Scientist: The target is an enamine/imine deaminase from Alcaligenaceae, with this sequence: MKTWEPRRLAPPAGHYAYAVQTGNLVYLSGVLPDLARGSDFAVQFGTCFERIEAILAEGGLDLSHLVQCTVYLSDITLWDEFNRLYRERLGAHRCARTVVPVGALHFGALIEVQAVAEAIPSTAA

The starting minibinder is: SDEERLERLVERFVSSLPEPEAPLYIRLELEFYKEQGYTSAELAEGFRNAVRIMSKFSRLSREEVEEILREVEGLIERLAARDARRGRPPR

Colleague: All structures and effects here are predictions from a model, and real binding may differ.

Scientist: Does Glu29→Arg/Ile53→Val in the binder leave binding unchanged?

Colleague: No, predicted binding goes down, and the starting design remains the current lead. Glu29, in helix 2, forms a salt bridge with target Arg51, which arginine might repel. Ile53, in helix 3, rests against target Leu35, Ser39 and Gly108, and valine has less reach. The variant has no reliable placement, so its contacts can't settle the cause.

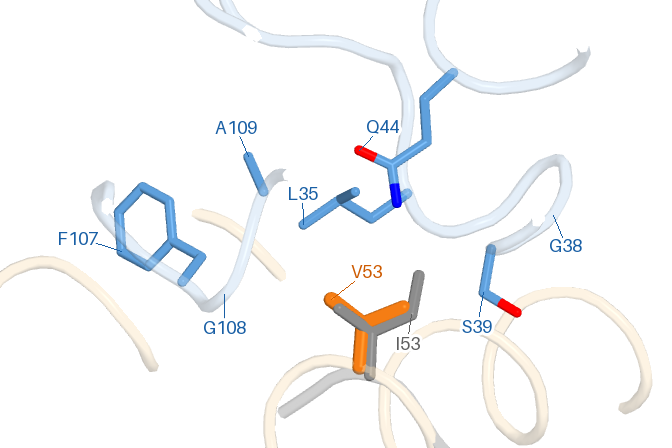
Ile53→Val near target Leu35, Ser39 and Gly108, with the old side chain gray, the new one orange and target residues blue. Dashes in these pictures mark polar contacts in a single prediction; the text follows the consensus of the predictions, so the two can differ.

Scientist: Does the Phe32→His/Tyr33→His variant hold onto the target as well as before?

Colleague: Yes, and far better in the prediction, so it becomes the current lead. In helix 2, His32 keeps phenylalanine's packing against target Arg8, Leu9 and Ala10 and adds a hydrogen bond to the Arg8 backbone. His33 keeps tyrosine's hydrogen bond to target Asp34, with less packing. Small polar rings may suit these spots, though neither mutation can be credited alone.

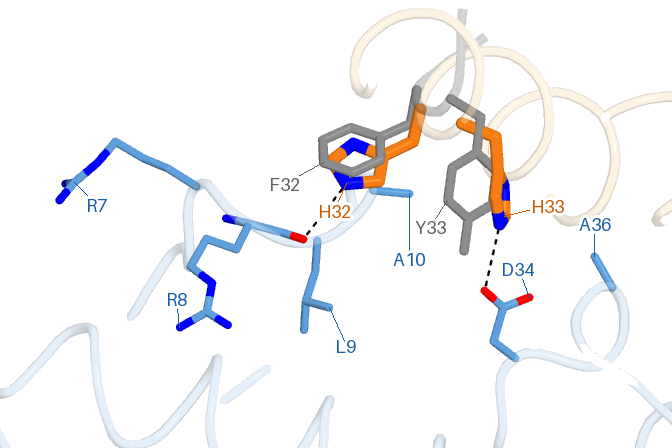
Phe32→His/Tyr33→His beside target Arg8, Leu9, Ala10 and Asp34.

Scientist: Does His33→Lys/Asn49→Val/Met54→Leu make the association less stable?

Colleague: Yes, it is predicted to be less stable. Lys33 forms a salt bridge with target Asp34 but sits near the like-charged Arg51. In helix 3, Val49 can't make asparagine's hydrogen bond to the target's Ala36 backbone, while Leu54 still meets target Phe107. Repulsion or the lost bond could be responsible.

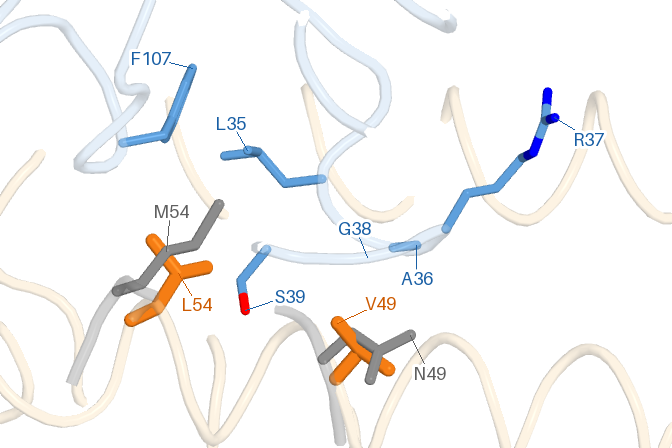
Asn49→Val/Met54→Leu near target Ala36, Gly38 and Phe107.

Scientist: Is binding the same with Phe57→Gln?

Colleague: No, predicted binding goes up, and the mutation is kept. This loop phenylalanine lies against target Ala104, Phe107 and Gly108. Glutamine retains the Phe107 contact and hydrogen-bonds to the backbone of Leu105 and Phe107, while binder Glu19 gains a bond to target His106. An amide may suit this loop's backbone better than a bulky ring.

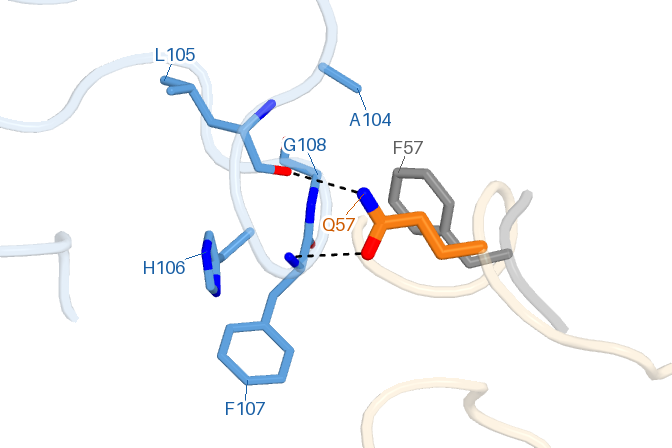
Phe57→Gln beside the target loop from Ala104 to Gly108.

Scientist: Does Pro18→Glu/Gln36→Glu/Ala50→Ile hold on as well?

Colleague: Yes, it is expected to hold even better, and all three join the current lead. Ala50, in helix 3, only grazes target Leu35, whereas isoleucine packs against Leu35 and Ala36. Glu18 makes no lasting contact, and Glu36 just brushes target Arg8. Added hydrophobic packing is a plausible explanation, though it isn't isolated. Gln57 loses its backbone bonds, so those seem dispensable.

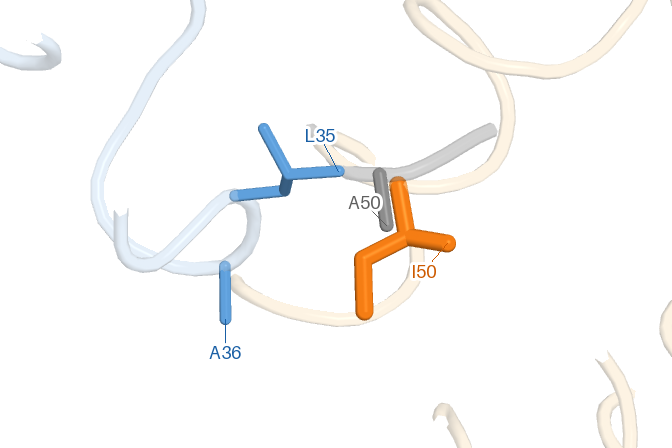
Ala50→Ile next to target Leu35 and Ala36.

Scientist: Does His33→Leu destabilize the complex?

Colleague: Yes, the modelled complex is less stable. Histidine hydrogen-bonds to target Asp34, but leucine can't, and it scarcely reaches Asp34 or Ala36. As the only change, it suggests that this carboxylate wants a polar partner.

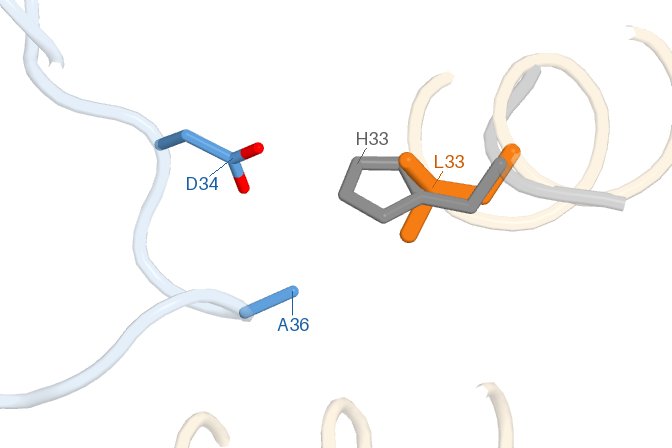
His33→Leu near target Asp34 and Ala36.

Scientist: Does His32→Ala/Asn49→Asp/Gln57→Lys leave binding as it is?

Colleague: No, predicted binding falls sharply, with no dependable arrangement of the two proteins. Alanine removes the ring lying along target Arg8 to Ala10, aspartate lacks the amide that bonds to the target's Ala36 backbone, and lysine brings charge to where Gln57 meets target Phe107. Any of these could contribute.

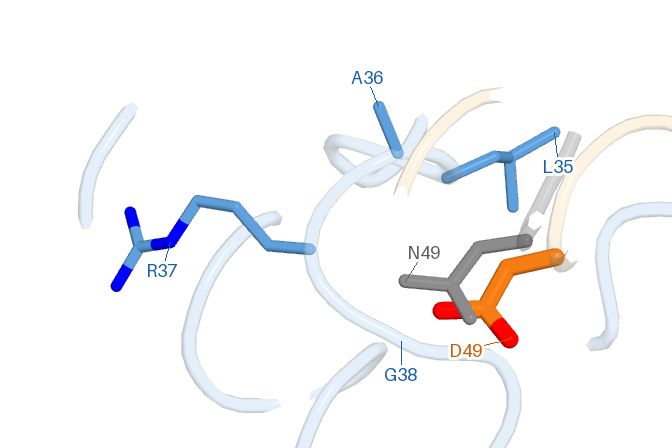
Asn49→Asp near target Ala36, Arg37 and Gly38.

Scientist: Does the Leu24→Asn/Gly46→Ala/Met54→Gln variant keep its grip?

Colleague: No, its predicted hold is much weaker. Ala46 gains packing on target Ala36, and Gln54 adds a bond to the target's Phe107 backbone. But Asn24, in helix 2, nearly loses leucine's contact with target Ala13, and binder His32 and Ile50 also lose packing. The new contacts apparently don't make up for replacing hydrophobic side chains.

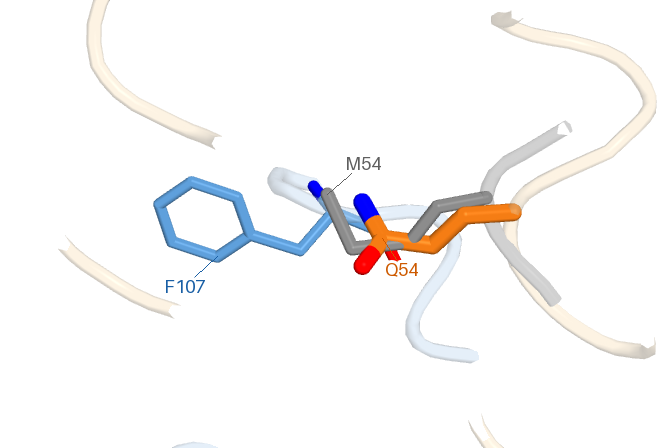
Met54→Gln beside target Phe107.

Scientist: Is the association less stable with Ala22→Gly/Glu29→Gly/Tyr38→Gln?

Colleague: Yes, much less stable in the model. Gly22 gives up most of alanine's contact with target Phe107. Gly29 escapes the like charge of target Asp34 but loses the Arg51 salt bridge, and Gln38, in a loop, loses a faint touch on target Arg37. The glycines may also loosen helix 2.

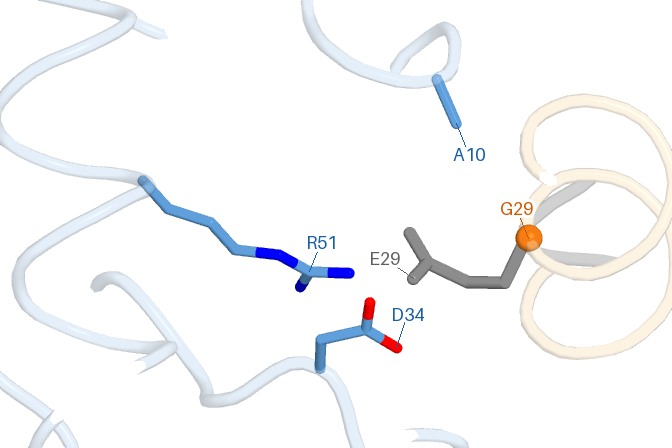
Glu29→Gly near target Ala10, Asp34 and Arg51.

Scientist: Does His32→Met/Asn49→Met leave binding unchanged?

Colleague: No, computed binding drops steeply, and the binder's placement is uncertain. Histidine and asparagine bond to the target backbone at Arg8 and Ala36 respectively. Methionine is a poor substitute in either role, which may explain the loss.

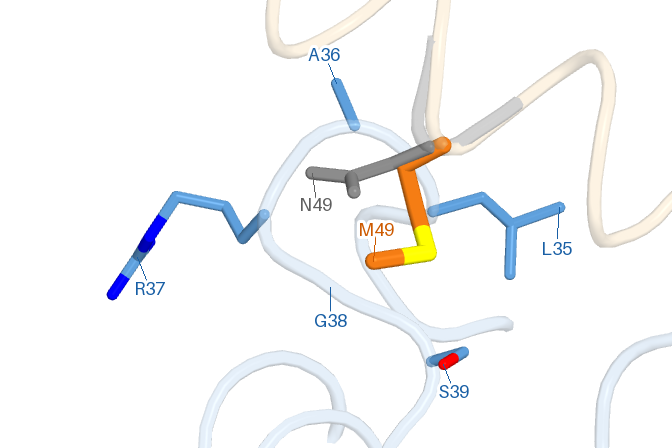
Asn49→Met near target Ala36 and Gly38, with the variant laid onto the earlier design's pose.

Scientist: Does His32→Tyr/Ile50→Thr/Ile53→Thr hold on as well as the current lead?

Colleague: No, it is predicted to hold far less well. Tyr32 preserves histidine's packing and its bond to target Arg8. However, Thr50 hardly reaches target Leu35 and Ala36, and Thr53 loses target Ser39. That points tentatively to the smaller, more polar threonines covering the Leu35 patch poorly.

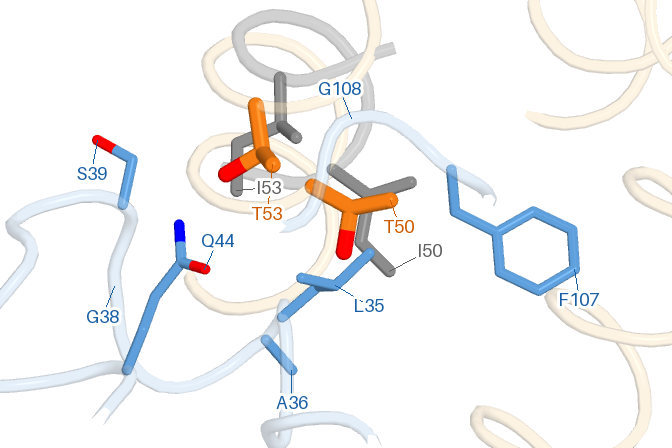
Ile50→Thr/Ile53→Thr around target Leu35, Ala36, Ser39 and Gly108.

Scientist: Does Leu28→Trp make the association less stable?

Colleague: Yes, predicted stability falls. Leucine, in helix 2, lies against target Pro11 and Ala13. Tryptophan packs against Ala10 and Ala13 and bonds to the Pro11 backbone, but binder Leu24 loses target Ala13 and His32 loses target Arg8. The large ring probably unsettles its neighbors.

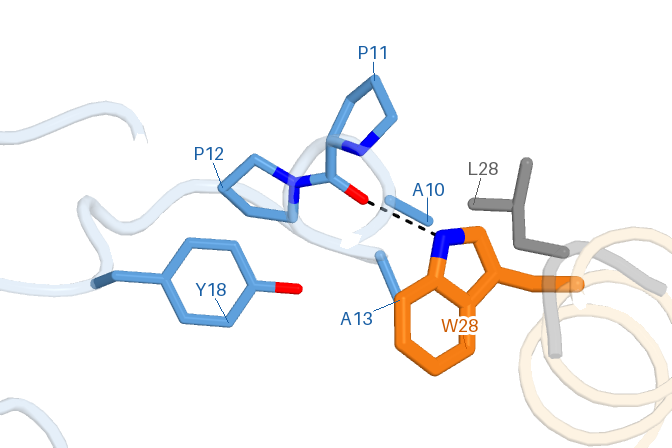
Leu28→Trp beside target Ala10, Pro11 and Ala13.

Scientist: Is binding unaffected by Leu24→Ser/His33→Arg/Tyr38→Trp?

Colleague: No, binding is expected to go down. Trp38 packs more fully on target Arg37, but Ser24 loses target Ala13. Arg33 trades histidine's hydrogen bond for a salt bridge with target Asp34 and, like lysine, sits near Arg51. Lost packing or repulsion may outweigh the gains.

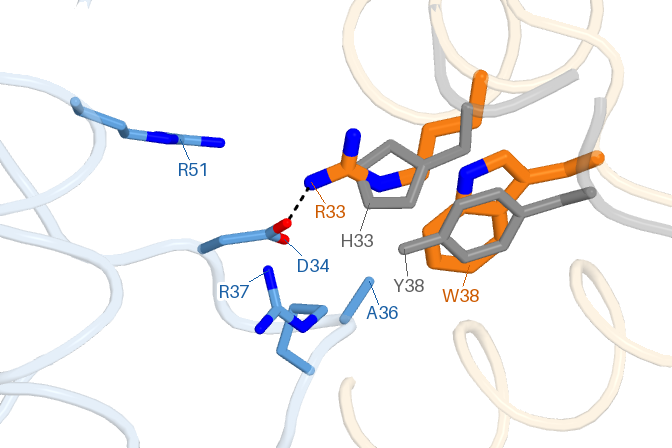
His33→Arg/Tyr38→Trp near target Asp34, Ala36, Arg37 and Arg51.

Scientist: Does the Met54→Phe variant hold on as well as before?

Colleague: No, its modelled hold is weaker. Phenylalanine keeps methionine's contact with target Phe107 and adds Leu35, but binder Ile53 loses target Gly108 and Gln57 loses Phe107. A rigid ring may fit here less easily than a flexible chain.

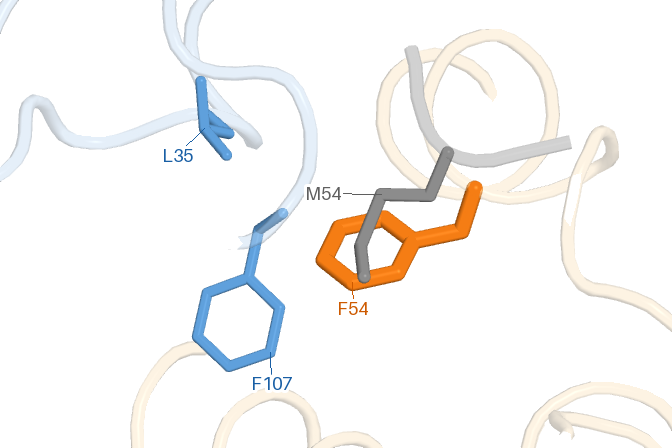
Met54→Phe beside target Leu35 and Phe107.

Scientist: Does Ala22→Ile/Leu28→Met/Asn49→Thr destabilize the association?

Colleague: Yes, by a large predicted margin. Ile22 and Met28 keep the same target partners, but Thr49 loses the bond and packing with target Ala36. Binder Glu19 and Gln57 stop packing on target Phe107, and Ile50 on Leu35. The lost bond may matter, as may extra bulk at position 22.

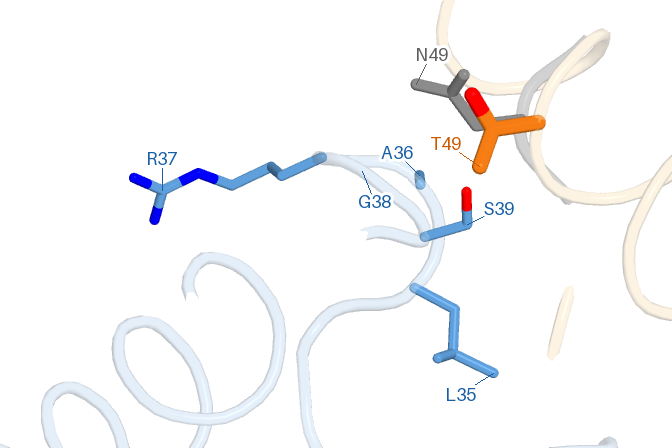
Asn49→Thr near target Ala36 and Gly38.

Scientist: Does Glu19→Asp/His32→Phe/Gly46→Leu leave binding unchanged?

Colleague: No, predicted binding goes down greatly. The shorter Asp19, in a loop, still bonds to target His106 but loses packing there and on Phe107. Phe32 keeps its packing but lacks the bond to target Arg8. Leu46 reaches target Ala36 and Arg37 while binder Asn49 and Ile50 lose contacts, which hints at crowding. The effects can't be separated.

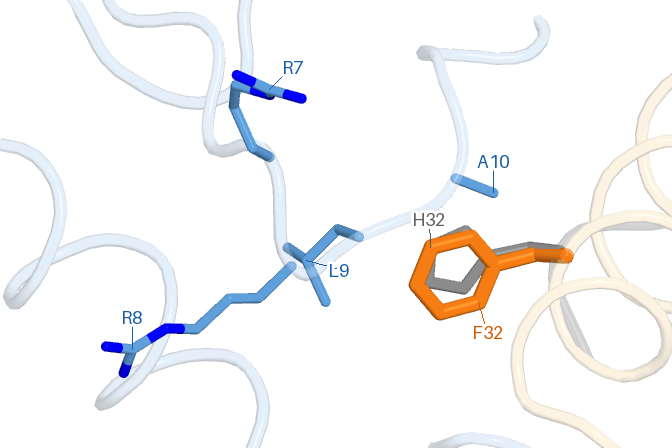
His32→Phe beside target Arg8, Leu9 and Ala10.

Scientist: Which design comes out best overall?

Colleague: The one carrying Pro18→Glu/Phe32→His/Tyr33→His/Gln36→Glu/Ala50→Ile/Phe57→Gln. It has a confidently modelled interface and is predicted to bind far better than the start: SDEERLERLVERFVSSLEEPEAPLYIRLELEHHKEEGYTSAELAEGFRNIVRIMSKQSRLSREEVEEILREVEGLIERLAARDARRGRPPR

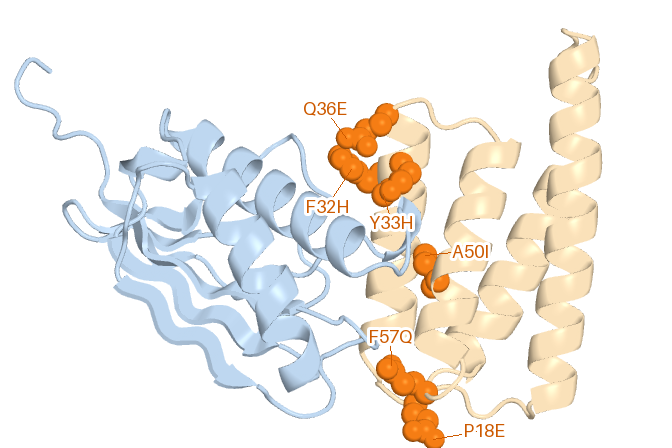
The whole final complex, with the target pale blue, the binder pale orange and side chains that differ from the start as orange spheres.

Scientist: So what does this target want from a binder?

Colleague: The predictions favor moderately sized hydrophobic side chains, with Leu24 and Leu28 against target Ala13, Ile50 and Ile53 around target Leu35, and Ala22, Tyr25 and Met54 against target Phe107. Polar partners complete the interface. His32 and Asn49 bond to the target backbone at Arg8 and Ala36, His33 and Glu29 pair with target Asp34 and Arg51, and Glu19 and Gln57 meet target His106 and Phe107.

Single mutations argue against large rings at binder positions 28 and 54, leucine at 33 and phenylalanine at 57. Combined mutations suggest, less firmly, avoiding positive charge near target Arg51, glycines in helix 2, smaller polar replacements for the hydrophobic contacts, and any change to Asn49.